# Changes to a nanobody designed against AcrB

The target is the multidrug efflux pump subunit AcrB from Pedobacter.

Target sequence: MSISTMGLKKVTFIAVATIVFGFVGCKQSPKERAVMQVYVSYKEADSATVMKVLDPLQKEISKISNIHKISTSSQKGAGNIIVEFNMDKNIDSAAIEVQNRLTIANTGLPKEAKIYCFRVNNEHKKNKYNQ

Starting nanobody, numbered sequentially rather than by an antibody scheme: QLQLVESGGGLVQPGGSLRLSCEASGFSFSDLLLGWYRQAPGKQRELVAFIITGETPQYADSVKGRFTISRDNAKNTVYLQMNSLRPEDTAIYYCAAGGFWPLGNDEYWGKGTPVTVSS

This is the structural model for those sequences.
Amino acid sequence: MSISTMGLKKVTFIAVATIVFGFVGCKQSPKERAVMQVYVSYKEADSATVMKVLDPLQKEISKISNIHKISTSSQKGAGNIIVEFNMDKNIDSAAIEVQNRLTIANTGLPKEAKIYCFRVNNEHKKNKYNQ
Amino acid sequence: QLQLVESGGGLVQPGGSLRLSCEASGFSFSDLLLGWYRQAPGKQRELVAFIITGETPQYADSVKGRFTISRDNAKNTVYLQMNSLRPEDTAIYYCAAGGFWPLGNDEYWGKGTPVTVSS
């Protein structure tokens, strides 16, 4: 039983967190942003070399409309570009646009760089049952 | 046909440990990006950890040093060992597999396994 009786303040936080998100409603959004992840694997490359692959990818991706935020990170052997879209962007449209931009940018990249791209959030209606 | 099935979630006290498993059926893990994501109620789904065969695993900053992802290709299974669990780790944990671009970019997601970290 630990949940409702664990330290008086904990009970309050648990209940509030459960319902609230909850959190008084005014700051919450039940909708998720469309999010795309682009991952680059580049074995043996240092972080600077990985960034030379990420830069043209990010530059092309940034041409897509309705982007809320792009986050890029590089490390030895790998890199990520996380693309969060505005609340009204359709995830399937976003995926197509990102893939088209990757096709353009990929023509000048080393063949040793492997690129992965997929939709992160699961609520964009993978099918009618899941809408 | 193609399925990912998570297991190992449950209720655990802060500081405890859980080991999640994700078994694939209907396909092989070979060059797929395999990962664990989590989603707390009302929040955006977020990356926890991911791995590609033959490469060093990658982790979200919030779990580094506490979580370990591993894979067993012979069993088509990926694992997430979660140690030193905290209440903020409470979420539904999803296993995911992503295809190699550009030859198809289908994402496969499990139905999720709930993890609750609470006294």

All structures and outcomes described here come from computation, not from experiment.

## 1. F50R/E107Y

This variant changes binder Phe50 in CDR2 and Glu107 in CDR3. Their contacts are unknown because the starting design, the first baseline, cannot be placed reliably on the target. Scoring F50R/E107Y suggests poorer binding. The variant's placement is also uncertain, so no contact explains the loss, and the baseline stays.

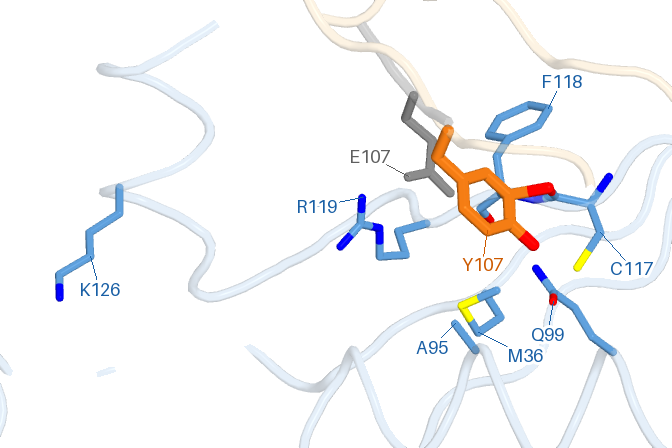
E107Y is shown with target Gln99, Cys117, Phe118 and Arg119 (old side chain gray, new one orange, target residues blue). Each close-up shows one of several predicted models, with close polar atoms joined by dashes; a bond that most other predictions lack is treated as absent in the text.

## 2. F50T/E107G

The same binder residues, their contacts still unknown, become threonine and glycine. The resulting interface is predicted to bind worse, again without a reliable pose. Neither pair of changes separates the two positions, and Phe50 and Glu107 remain.

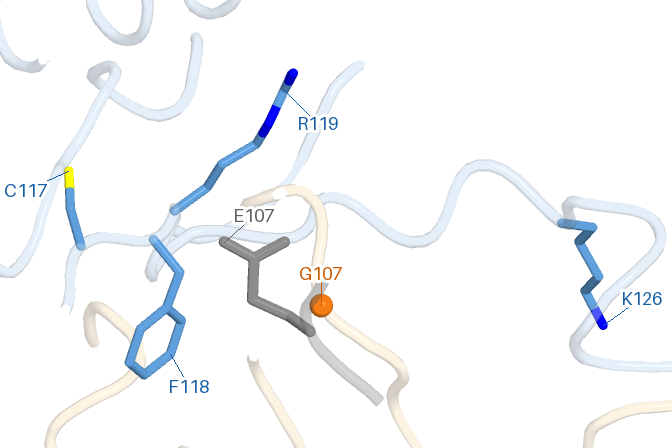
E107G is shown with target Cys117, Phe118, Arg119 and Lys126.

## 3. I52P/Q58N

Binder Ile52 and Gln58, in CDR2 and without assignable contacts, become proline and asparagine. The predicted effect is to improve binding relative to the baseline. A defined pose emerges: binder Asn58 lies against target Tyr39, Gln75 and Ala78 and hydrogen-bonds to Gln75, while binder Pro52 grazes target Tyr39 and Ser41. Loop stiffening or the shorter amide could be responsible. Both changes are carried forward.

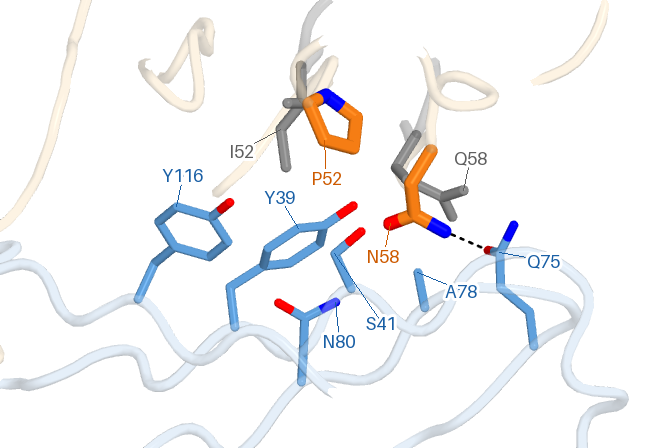
I52P/Q58N is shown with target Tyr39, Ser41, Gln75 and Ala78.

## 4. F100P

Binder Phe100 in CDR3 contacts target Met36, Ala95, Gln99, Cys117, Phe118 and Arg119, and shares a backbone hydrogen bond with Cys117. Scoring F100P suggests much better binding, and the variant becomes the baseline. Pro100 rests only on target Tyr116, but binder Asp31 gains packing and a salt bridge with target Lys114, plus a backbone hydrogen bond to Tyr116. Proline may shape CDR3 so that CDR1 can engage.

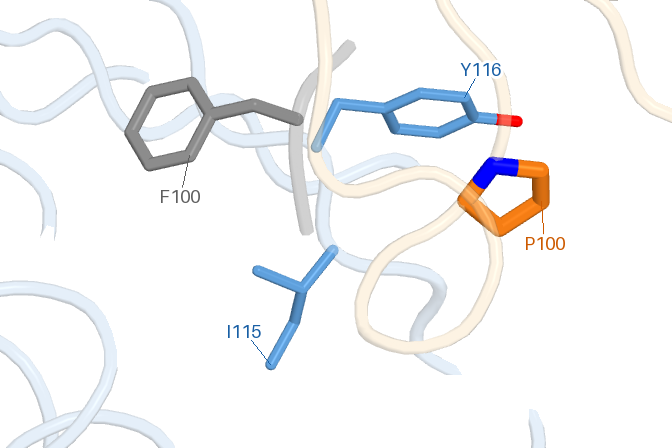
F100P is shown with target Ile115 and Tyr116, the old binder superposed on the new pose.

## 5. G98L/P100W

In CDR3, binder Gly98 lightly touches target Tyr116 and Phe118, and binder Pro100 rests on Tyr116. For G98L/P100W, the modelled interface binds far worse. Leu98 meets target Phe118 and Trp100 meets target Lys114 and Tyr116, but the pose moves and binder Asp31 loses its interactions with both of the latter. The added bulk probably displaces CDR1, though neither change can be blamed alone. Both are dropped.

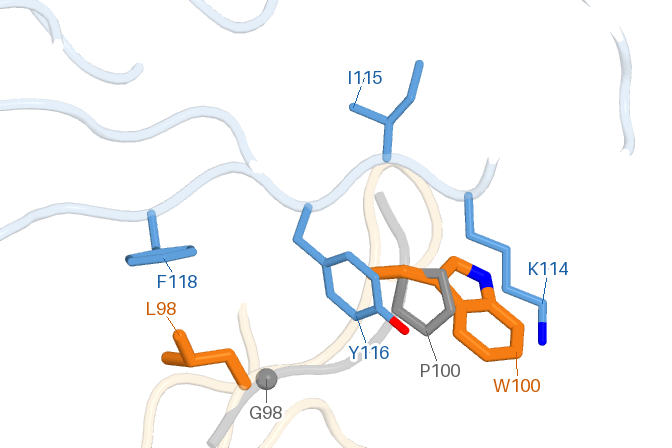
G98L/P100W is shown with target Lys114, Ile115, Tyr116 and Phe118.

## 6. G99A

Binder Gly99 in CDR3 makes only glancing contact with target Tyr116. Alanine here does essentially nothing to predicted binding. The contact stays marginal, suggesting that the methyl group fits but buries little surface. Gly99 is retained.

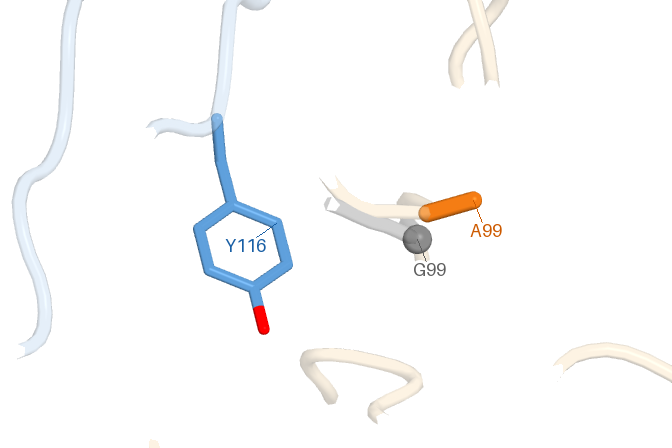
G99A is shown with target Tyr116.

## 7. E107T

Binder Glu107 lies against target Phe118 and Arg119, forming a salt bridge with the arginine and a hydrogen bond to its backbone. Scoring E107T suggests roughly unchanged binding. Thr107 keeps the Phe118 contact and the hydrogen bond, so the lost charge pair seems to contribute little. The baseline stands.

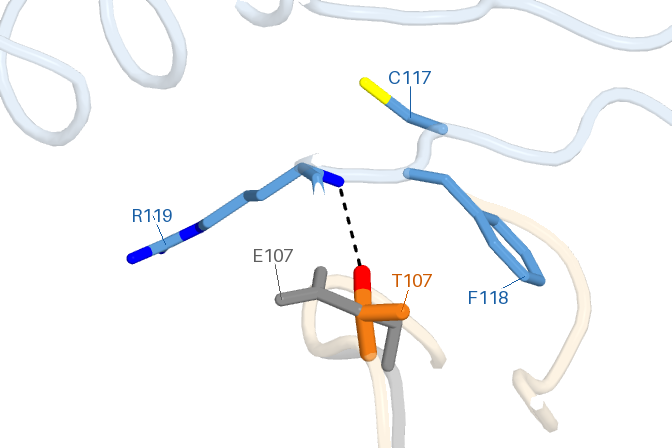
E107T is shown with target Cys117, Phe118 and Arg119.

## 8. D31W

Binder Asp31 in CDR1 sits against target Lys114, pairs with its charge, and makes a backbone hydrogen bond to target Tyr116. For D31W, the interface is expected to bind worse. Trp31 finds no lasting contact, presumably because a large neutral ring cannot replace a carboxylate beside lysine. Asp31 stays.

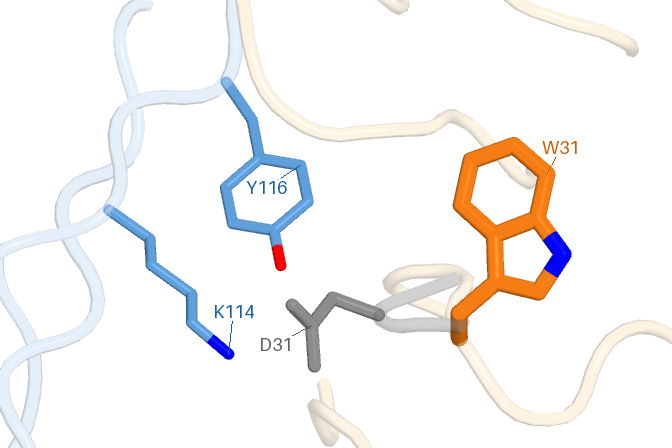
D31W is shown with target Lys114 and Tyr116.

## 9. G98V/W101I

Binder Gly98 skims target Tyr116 and Phe118. Trp101, also in CDR3, contacts target helix residues Gln99, Leu102, Thr103 and Asn106 and strand residue Ile115, with which it shares a backbone hydrogen bond. The computed effect of G98V/W101I is to improve binding, and both changes enter the baseline.

Val98 packs against target Phe118, while Ile101 keeps target Leu102, Thr103 and Ile115, backbone bond included. As the pose adjusts, binder Tyr37 leaves target Gln37 and Phe118 to bond with the Arg119 backbone. Binder Arg45 forms a backbone bond with target Asn122, binder Leu47 reaches Phe118, and binder Asp31 loses its packing against target Lys114. Together, the two branched side chains may seat the framework better.

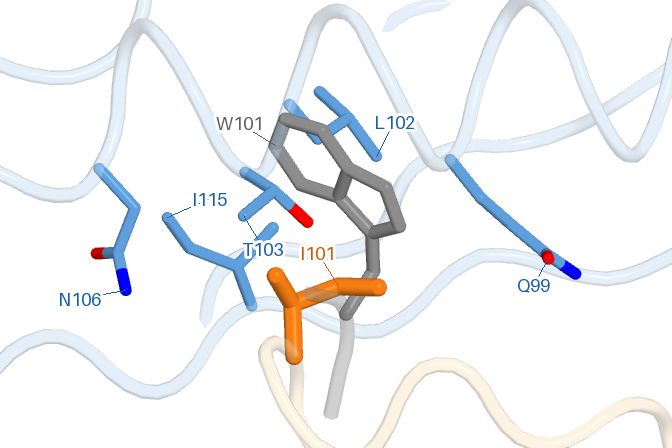
W101I is shown with target Gln99, Leu102, Thr103, Asn106 and Ile115, the old binder superposed on the new pose.

## 10. P102S

Binder Pro102 in CDR3 only brushes target Thr103 and Asn106. Scoring P102S suggests better binding, and the change is kept. Ser102 hardly reaches Asn106, but the pose shifts and binder Asn105 gains a hydrogen bond to the target Cys117 backbone. Binder Val98 and Glu107 stop packing against target Phe118, and Glu107 loses its bond to the target Arg119 backbone. The benefit is probably indirect, with the loop settling differently once freed of this proline.

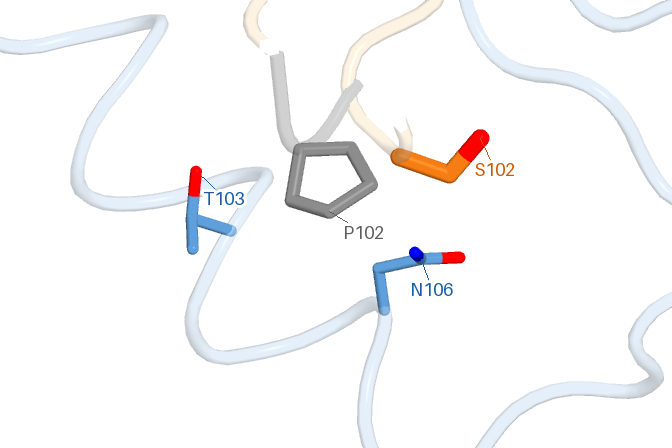
P102S is shown with target Thr103 and Asn106.

## 11. N105G/D106P

In CDR3, binder Asn105 lies against target Gln99 and hydrogen-bonds to it and to the Cys117 backbone, whereas binder Asp106 has no persistent contact. For N105G/D106P, the modelled interface binds about the same. Gly105 grazes Gln99 and Pro106 stays unengaged. The contacts do not explain why losing the bonds costs so little. Neither change is kept.

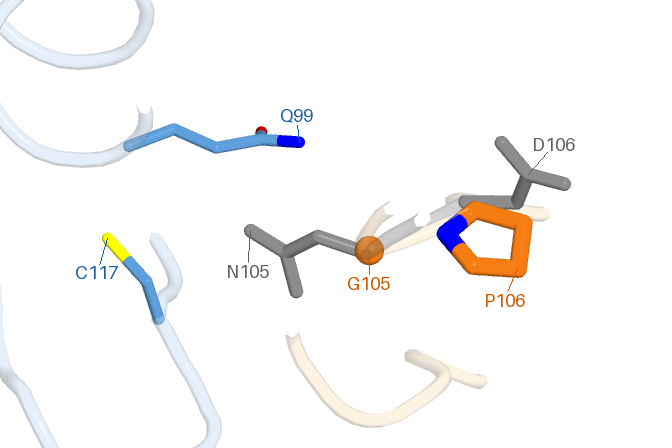
N105G/D106P is shown with target Gln99 and Cys117.

## 12. T56R/G99A

Binder Thr56 in CDR2 has no stable contact, and binder Gly99 just reaches target Tyr116. T56R/G99A has essentially no effect on predicted binding. Arg56 hydrogen-bonds to target Gln75, while Ala99 remains marginal. The new bond may only repay the cost of ordering a flexible side chain. The baseline is unchanged.

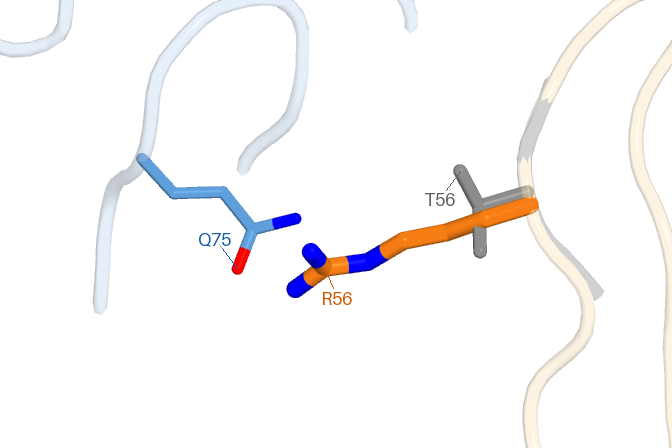
T56R is shown with target Gln75.

## 13. L33F

Binder Leu33 in CDR1 nestles against three aromatic strand residues of the target, Tyr39, Tyr116 and Phe118. Scoring L33F suggests poorer binding. Phe33 touches the same residues but the pose moves, which suggests that a rigid ring fits this patch less well. Leu33 is retained.

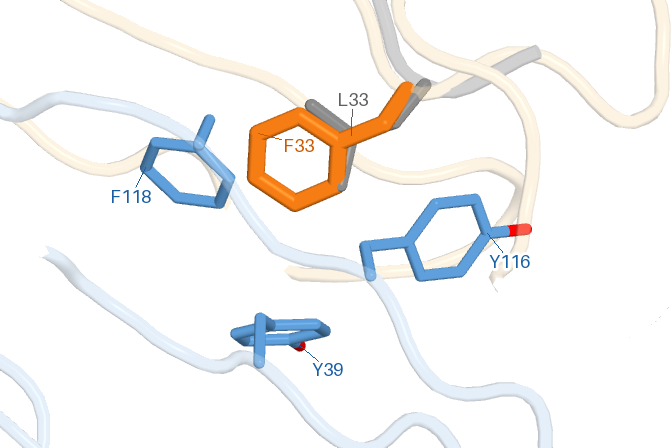
L33F is shown with target Tyr39, Tyr116 and Phe118.

## 14. T56R

Binder Thr56, which lacks a steady partner, now changes alone. The interface is predicted to bind no differently. In a shifted pose, Arg56 hydrogen-bonds to the backbone of target Lys76. Its switch of partner from variant 12 hints at a loosely held side chain. Thr56 stays.

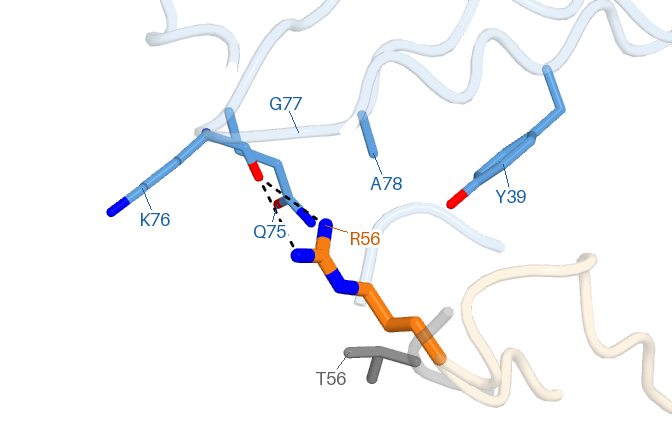
T56R is shown with target Tyr39, Gln75, Lys76, Gly77 and Ala78.

## 15. T56R/N105G

This variant replaces the binder's unengaged Thr56 and its Asn105, which bonds to target Gln99 and Cys117. Relative to the baseline, computed binding is essentially unaltered. Arg56 again bonds to the target Lys76 backbone, Gly105 scarcely meets Gln99, and binder Gln44 loses contact with target Asn122. Given variants 11 and 14, both positions appear tolerant. Neither change is adopted.

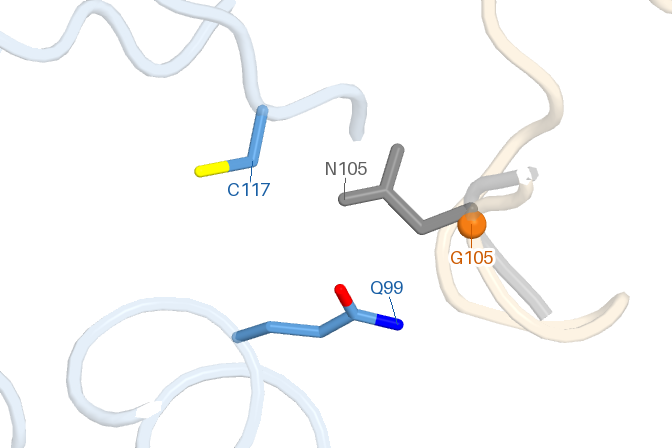
N105G is shown with target Gln99 and Cys117.

## 16. E107T

In the present baseline, binder Glu107 holds only its salt bridge to target Arg119. Scoring E107T suggests unchanged binding. Thr107 has no lasting contact, and binder Asn105 transfers its packing from target Gln99 to Cys117. As in variant 7, the salt bridge appears dispensable. The baseline stands.

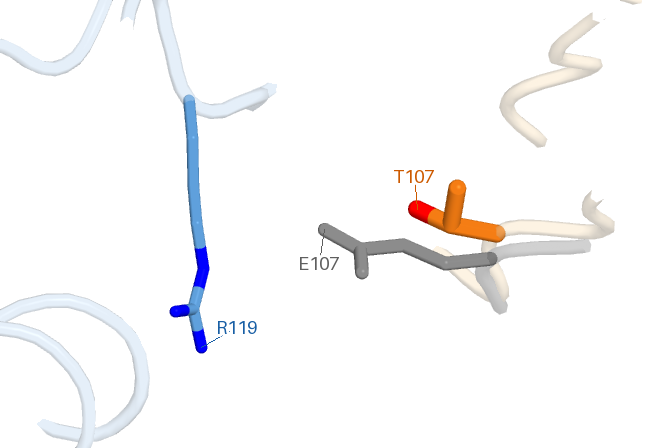
E107T is shown with target Arg119.

## Final design and target preferences

The best design carries I52P/Q58N/G98V/F100P/W101I/P102S. It has a confidently modelled interface and is predicted to bind far better than the start.

Final sequence: QLQLVESGGGLVQPGGSLRLSCEASGFSFSDLLLGWYRQAPGKQRELVAFIPTGETPNYADSVKGRFTISRDNAKNTVYLQMNSLRPEDTAIYYCAAVGPISLGNDEYWGKGTPVTVSS

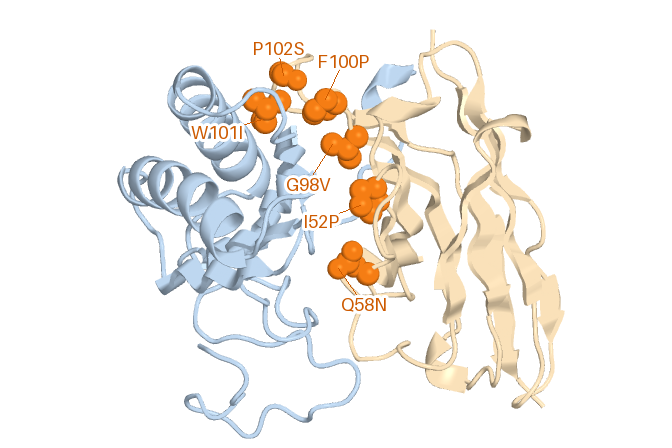
The final complex is shown with the target pale blue, the binder pale orange and side chains that differ from the start as orange spheres.

The predictions favor nonpolar cover for target Tyr39, Tyr116 and Phe118, supplied by binder Leu33, Leu47, Phe50, Pro52 and Pro100, together with an acidic binder residue 31 beside target Lys114. In CDR3 they favor proline at 100, serine over proline at 102, and valine at 98 paired with isoleucine at 101, which sits between the target helix and Ile115. The framework also contributes, with binder Tyr37, Arg45 and Leu47 bonding to the backbone of target Arg119, Asn122 and Val120, respectively.

The predictions disfavor large aromatics at binder positions 31, 33 and 100, although tryptophan at 100 is tested only alongside G98L. Phe50 is probably worth preserving, though it is only replaced together with Glu107. Adding a hydrogen bond at binder position 56, or removing polar contacts at 105 or 107, makes little predicted difference.